Side-chain swaps in a minibinder against a polyketide cyclase

The target was a protein annotated as polyketide cyclase / dehydrase and lipid transport.

Target sequence: MIGDRWGVTDSEISRRYPCDDFVVSPTLQAWRGVHVEAPADVVWPWVTQVRLAPYSYDWIDNLGRRSPRELVGLSEPRVGERFTTAGGRKLGRIVSVDPGIQLTATIIGAFMSYVLVPQEHHTRLLLKVVMQTTRWVALGLSVGDLIMARRQLVNLKQLAEHHHGGTAKD

Starting binder sequence: QNPFEEVIKSILQLQQNALEEYLEAKAEDDDDDDDDDDKIKDIIFLIYLNFYFIIFTIFNLILVLLHQ

Predicted structure:
């Protein structure tokens, strides 16, 4: 499918993601990945702050509200908690969490897994999206997810790297 | 069968799913934030929701047209 793979390796596509357990025959499957020059314990708090804001294009999915650029000290996410906040409204639900390793949620009929894979002092931040829908809508969602998920992962990468660089200096 | 009809039906289902999640979240969060500011935020959110699904519908219908 067009745009279903961005920033991922063949092995990262072949691996199992927790979201795979929630959709038997997905018509939408999308894999996104970024390399983060920070260890997983630095990246993880930023991933969990998706509960506060989308961290993508704020003018598109956050009603122009700014996604927070500082860590606010959230508690560890729990199953059943709301997944994200968009434009001041909570959406989705967290369905699986392994702290520091993965966060899986459902939102508007889709399931999404954020997975952190440590590589010594760096992290691969991966996102897989699965959904069962019609083929045309799956194609349209794949394109839309590419645009929004790429921005989100790059934003989370940049925030984690800036936080890590500041912390290491101090 | 009809790919345009298939797209419209599927997108209406997505919109209904989004609205249902919105209503669930509102019912859970607060029991009692019944001020005018919340009503304005609700109206703006629903306008944006409609706008996004209209644009998404047009985009998907164009995809169908181009692949016919």
């Amino acid at each position: 499918m067009i745009g279903d793979r961005w920033g991922v390796t063949d092995s990262e596509i072949s691996r199992r993601y927790p979201c795979d357990d929630f959709v038997v025959s997905p018509t939408l499957q999308a894999w996104r990945g970024v390399h983060v020059e920070a260890p997983a314990d630095v990246v993880w708090p930023w991933v969990t702050q998706v509960r506060l804001a989308p961290y993508s294009y704020d003018w598109i999915d956050n009603l122009g509200r700014r996604s927070p650029r500082e860590l606010v000290g959230l508690s560890e996410p729990r199953v059943g908690e709301r997944f994200t906040t968009a434009g001041g409204r909570k959406l989705g639900r967290i369905v699986s969490v392994d702290p520091g390793i993965q966060l899986t949620a459902t939102i508007i009929g889709a399931f999404m897994s954020y997975v952190l894979v440590p590589q010594e002092h760096h992290t691969r931040l991966l996102l897989k999206v699965v959904m069962q829908t019609t083929r045309w809508v799956a194609l349209g969602l794949s394109v839309g997810d590419l645009i929004m998920a790429r921005r989100q992962l790059v934003n989370l990468k940049q925030l984690a790297e800036h936080h890590h660089g500041g912390t290491a200096k101090d | 069968q009809n790919p345009f009809e298939e797209v419209i039906k599927s997108i209406l289902q997505l919109q209904q799913n989004a609205l249902e999640e919105y209503l669930e979240a509102k019912a859970e969060d607060d029991d009692d934030d019944d001020d005018d500011d919340d009503k304005i935020k609700d109206i703006i959110f629903l306008i944006y929701l409609n706008f996004y699904f209209i644009i998404f519908t047009i985009f998907n219908l164009i995809l169908v047209l181009l692949h016919q």

All structures, and all verdicts on whether binding rose, fell or held, were computed rather than measured.

Trial 1. Tyr52Arg/His67Leu was predicted to be roughly neutral for binding. In the binder's second helix, Tyr52 had rested on target Ile60 and hydrogen-bonded to its backbone, whereas arginine only grazed Ile60 and Asp61. Binder Tyr48 gained hydrogen bonds to the backbone of those residues, perhaps compensating. Leu67 lay against target Trp136 as histidine had. The starting design remained the running best.

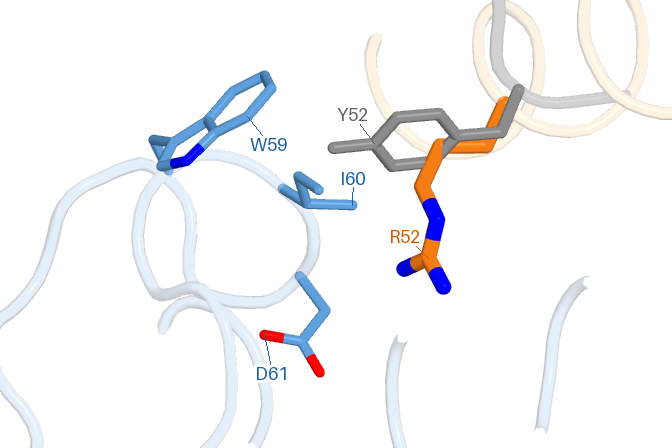
Tyr52Arg beside target Trp59, Ile60 and Asp61, with the old side chain gray, the new one orange and target residues blue. Here and below, any dashes link polar atoms that lie close in one sampled model; the text counts only contacts that most of the models share.

Trial 2. By the model's reckoning, the Phe56Met/Leu63Met variant was a weaker binder than the running best. Both swaps lay in the second helix, where Phe56 had covered target Val137, Gly140 and Leu141, and Leu63 had met target Leu139. The variant could not be placed reliably and was dropped. Flexible methionines may have fitted this nonpolar helical surface less snugly.

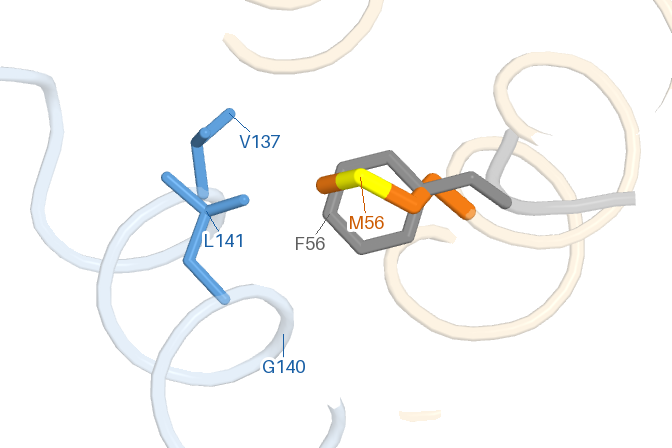
Phe56Met with target Val137, Gly140 and Leu141.

Trial 3. The binder with Ala18Lys/Glu28Asp was expected to bind less avidly than the running best. In the first helix, Ala18 had sat against target Ile108, and Glu28 had formed salt bridges with target Arg82 and Arg93. The variant's position was uncertain, but lysine could have crowded a nonpolar contact, and the shorter aspartate might not have reached the arginines. Neither swap was kept.

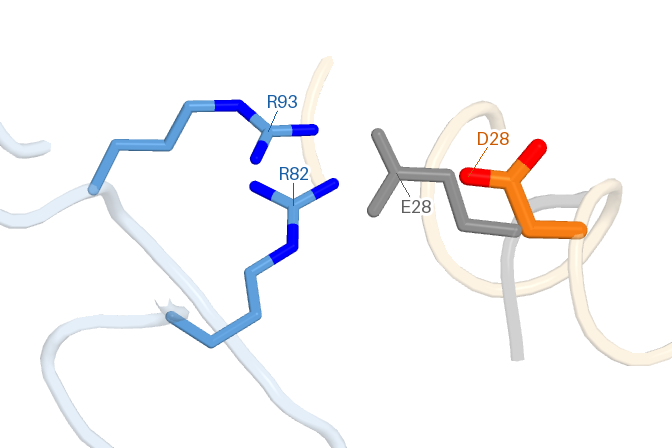
Glu28Asp, laid onto the earlier design's pose, with target Arg82 and Arg93.

Trial 4. The Tyr22Phe/Lys41Glu variant's affinity was estimated to be higher than that of the running best. Lys41, in the second helix, had placed a positive charge near target Arg65; glutamate instead formed salt bridges with Arg65 and Arg89. Phe22, in the first helix, leaned on Arg89 as tyrosine had. Turning repulsion into attraction was the likelier explanation, although the swaps were not tested apart. Both were carried forward.

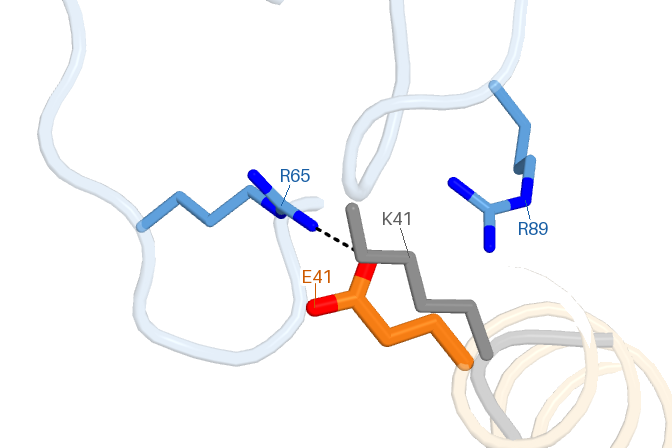
Lys41Glu with target Arg65 and Arg89.

Trial 5. The Glu21Gln/Glu28Asp variant was predicted to bind far less strongly. Glu21, in the first helix, had hydrogen-bonded to the backbone of target Gly92 and Ile108 while lying against Ile107 and Ile108, and Glu28 had paired with target Arg93. No dependable binding mode emerged, and the variant was discarded. A neutral amide might accept backbone hydrogen bonds less well than a carboxylate, though Glu28Asp was also common to this loss and that of trial 3.

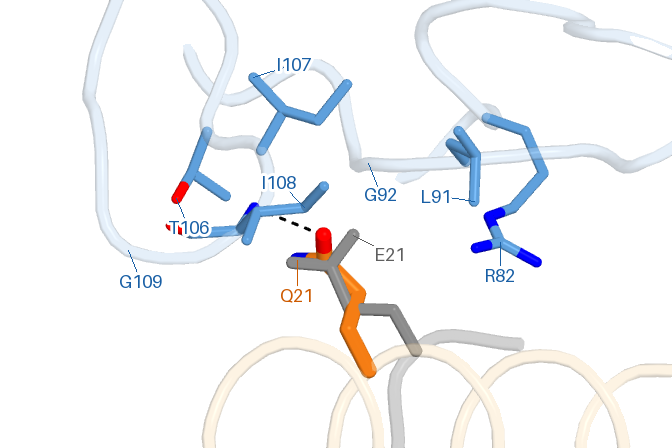
Glu21Gln with target Arg82, Gly92, Ile107 and Ile108.

Trial 6. The Asn17Ser/Ala18Glu/Glu28Arg/Phe45Asp variant looked, in the model, like a much worse binder than the running best. Binder Asn17 and Ala18 had touched target Ile108, Glu28 had paired with Arg93, and Phe45 had rested on target Leu63 and Arg89. The complex could not be modelled with confidence. Plausibly, acids suited the nonpolar contacts poorly and Arg28 repelled Arg93. None of the swaps was retained.

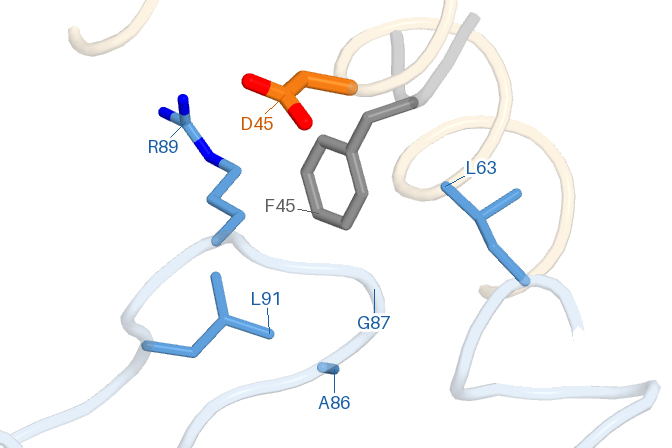
Phe45Asp with target Leu63, Ala86 and Arg89.

Trial 7. Ser10Thr/His67Leu was predicted to be strongly favorable for binding. Ser10, in the first helix, had hydrogen-bonded to target Thr133; threonine bonded to Thr134 instead and nestled against Thr134 and Val137. Its extra methyl group plausibly added nonpolar contact while preserving the hydroxyl. Leu67 again lay on target Trp136, as in the neutral trial 1, but neither trial isolated its effect. The variant became the running best.

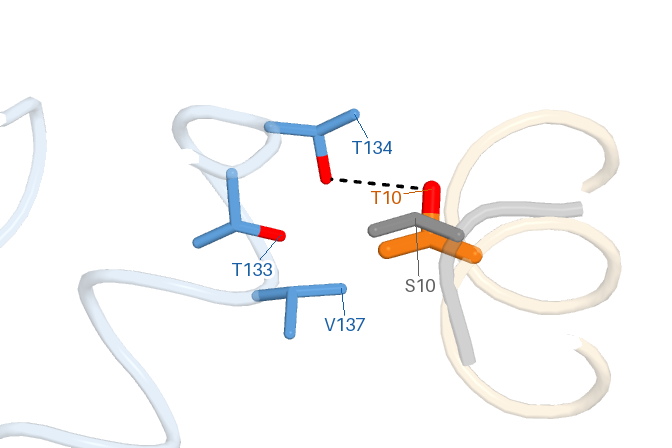
Ser10Thr with target Thr133, Thr134 and Val137.

Trial 8. By the model's reckoning, the Ala18Ile/Phe22Gln/Asp42Tyr/Tyr48Trp variant was a far weaker binder than the running best. Binder Ala18 had adjoined target Ile108, Phe22 and Asp42 had engaged Arg89, and Tyr48 had contacted target Leu63 and the Ile60 backbone. The variant found no trustworthy placement and was set aside. Added bulk at positions 18 and 48, or loss of the ring and charge around Arg89, could have been responsible.

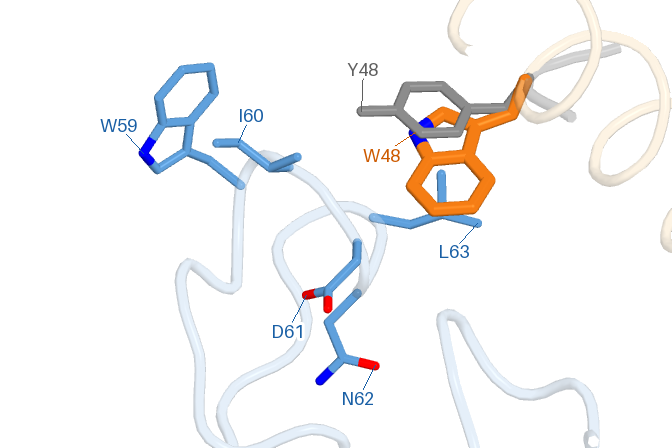
Tyr48Trp with target Trp59, Ile60 and Leu63.

Trial 9. The binder with Glu21Arg/Asn60Ala was expected to bind much less avidly than the running best. Asn60, in the second helix, had only brushed target Trp136, Val137 and Gly140, so suspicion fell on position 21. Arginine cannot accept hydrogen bonds from the Gly92 and Ile108 backbone as glutamate can, and it brought positive charge to an arginine-rich region. The docking was too uncertain to confirm this, and the swaps were dropped.

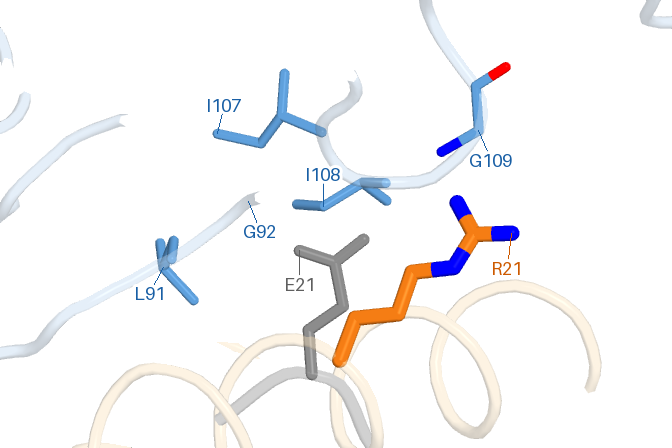
Glu21Arg, laid onto the earlier design's pose, with target Gly92, Ile107 and Ile108.

Trial 10. The Glu24Ile/Asp42Lys variant's affinity was estimated to be far lower than that of the running best. Glu24, in the first helix, had formed salt bridges with target Arg82 and Arg93, and Asp42, in the second, with Arg89. No reliable complex was obtained, but removing one negative charge and reversing another presumably suited this basic surface poorly. The running best was unchanged.

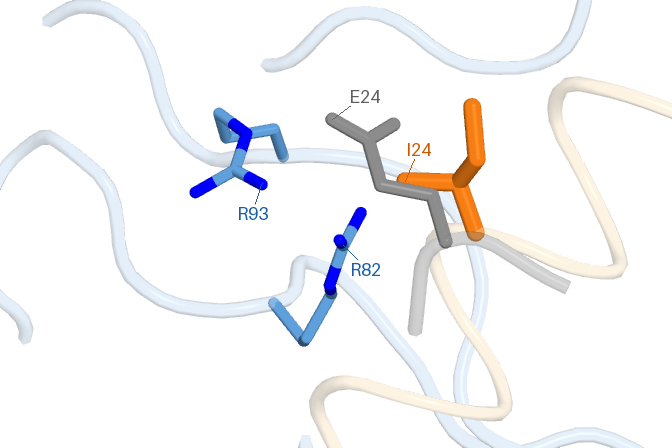
Glu24Ile, laid onto the earlier design's pose, with target Arg82 and Arg93.

Trial 11. The Phe22Met/Glu24Asp variant was computed to bind much less strongly. Met22 touched target Leu91 rather than Arg89, and binder Asp38 and Glu41 lost their salt bridges to Arg89, suggesting that the ring had helped position that arginine. Asp24 kept the charge of glutamate but scarcely reached target Arg82 and paired with neither it nor Arg93, so length also seemed to matter. The variant was discarded.

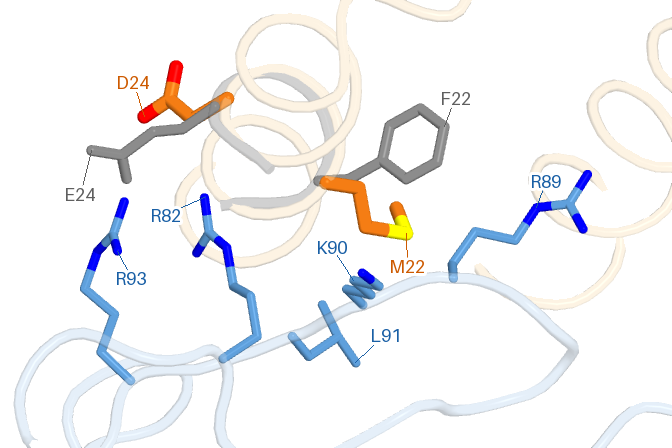
Phe22Met/Glu24Asp with target Arg82, Arg89, Leu91 and Arg93.

Trial 12. The Glu21Ile/Phe22Tyr/Asp42Trp/Phe59Lys variant looked, computationally, like a far worse binder than the running best. Its placement was doubtful, and it was not kept. Ile21 could not hydrogen-bond to the target backbone, Trp42 could not form a salt bridge with Arg89, and Lys59 put a charge where phenylalanine had covered target Gly140 and Val143. Tyr22 merely restored the starting residue and seemed the least likely cause.

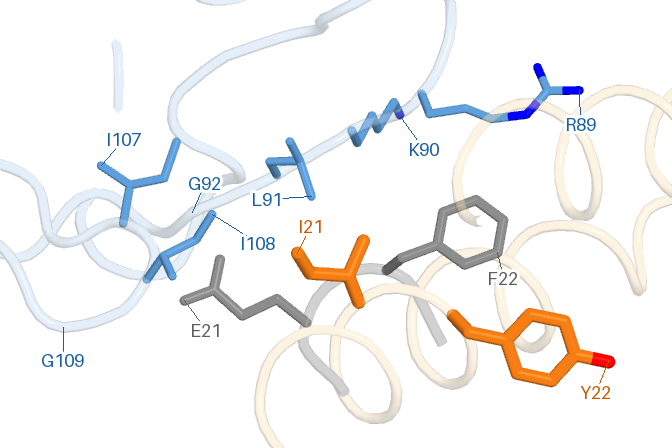
Glu21Ile/Phe22Tyr, laid onto the earlier design's pose, with target Arg89, Gly92, Ile107 and Ile108.

Trial 13. Glu6Arg/Ala18Ser/Glu41Asp/Leu63Met was predicted to be strongly unfavorable for binding. Binder Glu6, Ala18 and Leu63 had touched target Thr134, Ile108 and Leu139, respectively, and Glu41 had bridged Arg65 and Arg89. Aspartate may have been too short to span those arginines, but without a credible model of the complex the loss could not be assigned. All these swaps were dropped.

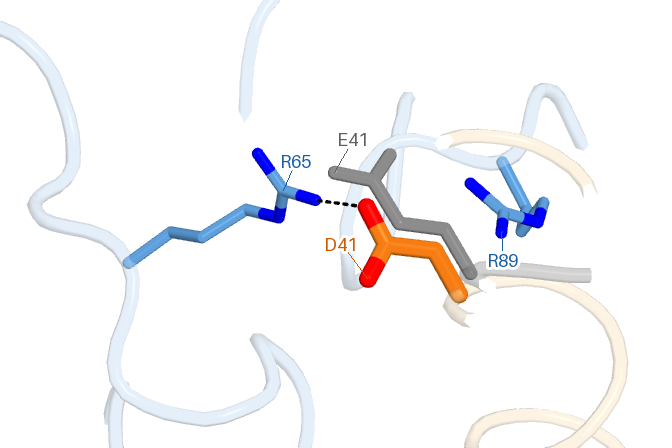
Glu41Asp with target Arg65 and Arg89.

Trial 14. By the model's reckoning, the Tyr48Glu/Phe59Leu variant was a much weaker binder than the running best. In the second helix, Glu48 still touched target Leu63 but lacked tyrosine's hydrogen bond to the Ile60 backbone. Leu59 made no lasting contact where phenylalanine had reached target Gly140 and Val143, and binder Asp38 lost its salt bridge to Arg89. Either ring could have mattered, and both were retained in the running best.

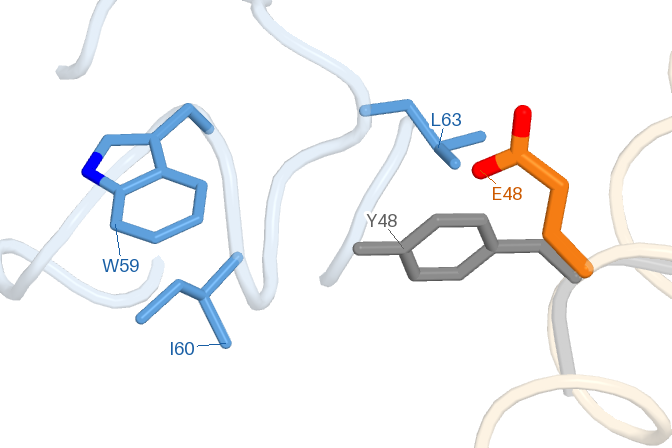
Tyr48Glu with target Trp59, Ile60 and Leu63.

Trial 15. The binder with Gln16Lys/Tyr48His was expected to bind about as avidly as the running best. Position 16, in the first helix, stayed clear of the target with either residue. His48 kept the contact with target Leu63 and gave up the hydrogen bond to Ile60. That bond therefore seemed dispensable, and its loss was unlikely to explain trial 14 alone. The variant was not adopted.

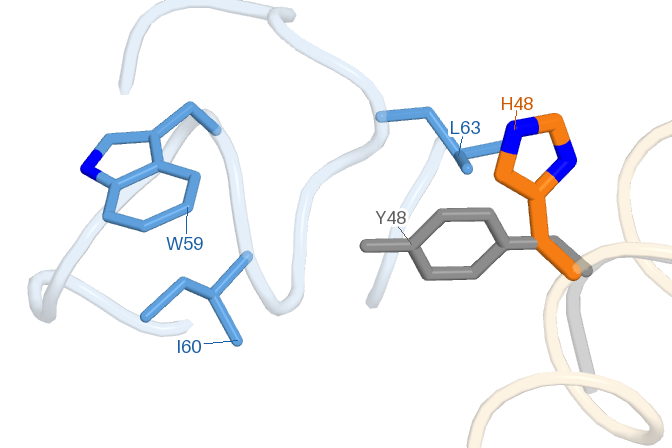
Tyr48His with target Trp59, Ile60 and Leu63.

Trial 16. The Asp29Glu/Ile43Arg/Tyr48His/Asn60Thr variant's affinity was estimated to be higher than that of the running best. Thr60 settled against target Trp136, which asparagine had only skimmed, and His48 again met target Leu63. Binder Phe45 gained contact with Ala86, while Phe59 left Gly140. Glu29, in a loop, and Arg43, in the second helix, made no persistent target contact. Thr60 offered the most direct explanation but was not tested alone. All these swaps were carried forward.

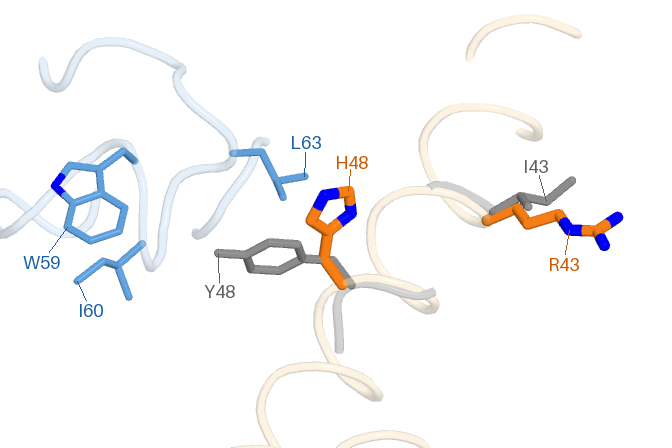
Tyr48His/Ile43Arg, with target Trp59, Ile60 and Leu63.

Trial 17. The Glu21Gln/Phe59Gln variant was predicted to bind less strongly. Gln21 kept the hydrogen bond and packing with target Ile108 but lost Gly92 and Ile107. Gln59 exchanged nonpolar contact with target Val143 for a hydrogen bond to the Gly140 backbone, and binder Tyr52 disengaged from Ile60. The new polar contact apparently did not offset these losses, and the variant was set aside.

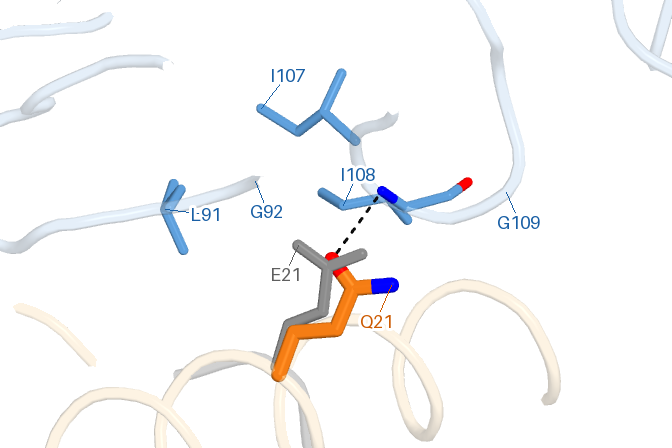
Glu21Gln with target Gly92, Ile107 and Ile108.

Trial 18. The Val64Phe/Gln68Val variant looked, in the model, like a worse binder than the running best. Both positions, near the binder's C-terminus, touched target Trp136 before and after. Binder Phe59 regained Gly140 and Phe45 lost Ala86, but these small shifts did not clearly explain the decline. Neither swap was kept.

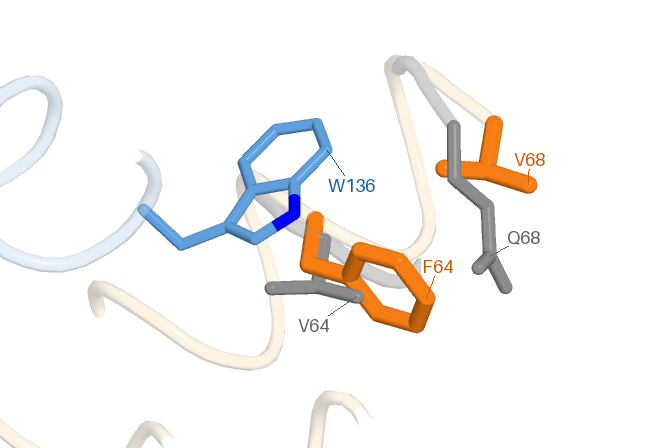
Val64Phe/Gln68Val with target Trp136.

The best design overall came from trial 16. It carried Ser10Thr/Tyr22Phe/Asp29Glu/Lys41Glu/Ile43Arg/Tyr48His/Asn60Thr/His67Leu, had a confidently modelled interface, and was predicted to bind far better than the starting design.

Final binder sequence: QNPFEEVIKTILQLQQNALEEFLEAKAEEDDDDDDDDDKIEDRIFLIHLNFYFIIFTIFTLILVLLLQ

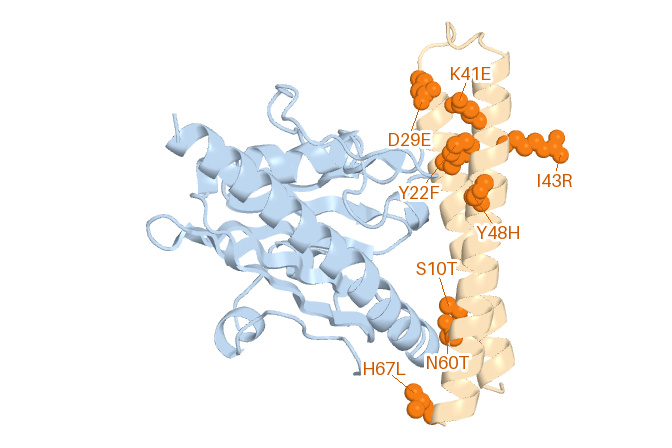
The final complex, with the target pale blue, the binder pale orange and side chains that differ from the start as orange spheres.

The predictions favored a binder that matched a basic region and a nonpolar region of the target, although every swap was judged alongside others. Target Arg65, Arg82, Arg89 and Arg93 called for acids: glutamate at binder positions 24, 28 and 41, and aspartate at 38 and 42, with an aromatic ring at 22 beside Arg89. Nearby, Glu21 was preferred for bonding to the Gly92 and Ile108 backbone, and a small alanine at 18 for lying against Ile108.

The target surface from Trp136 to Val143 favored largely nonpolar partners: binder Val7, Ile11, Phe56, Phe59, Leu63, Val64 and Leu67, with threonines at 10 and 60. Around target Ile60 and Leu63, the best design used rings at 45, 48 and 52, with histidine serving about as well as tyrosine at 48. The predictions argued against variants that shortened the glutamates, set positive charges opposite the arginines, replaced Glu21, enlarged Ala18, or removed the rings at 22, 45, 56 and 59.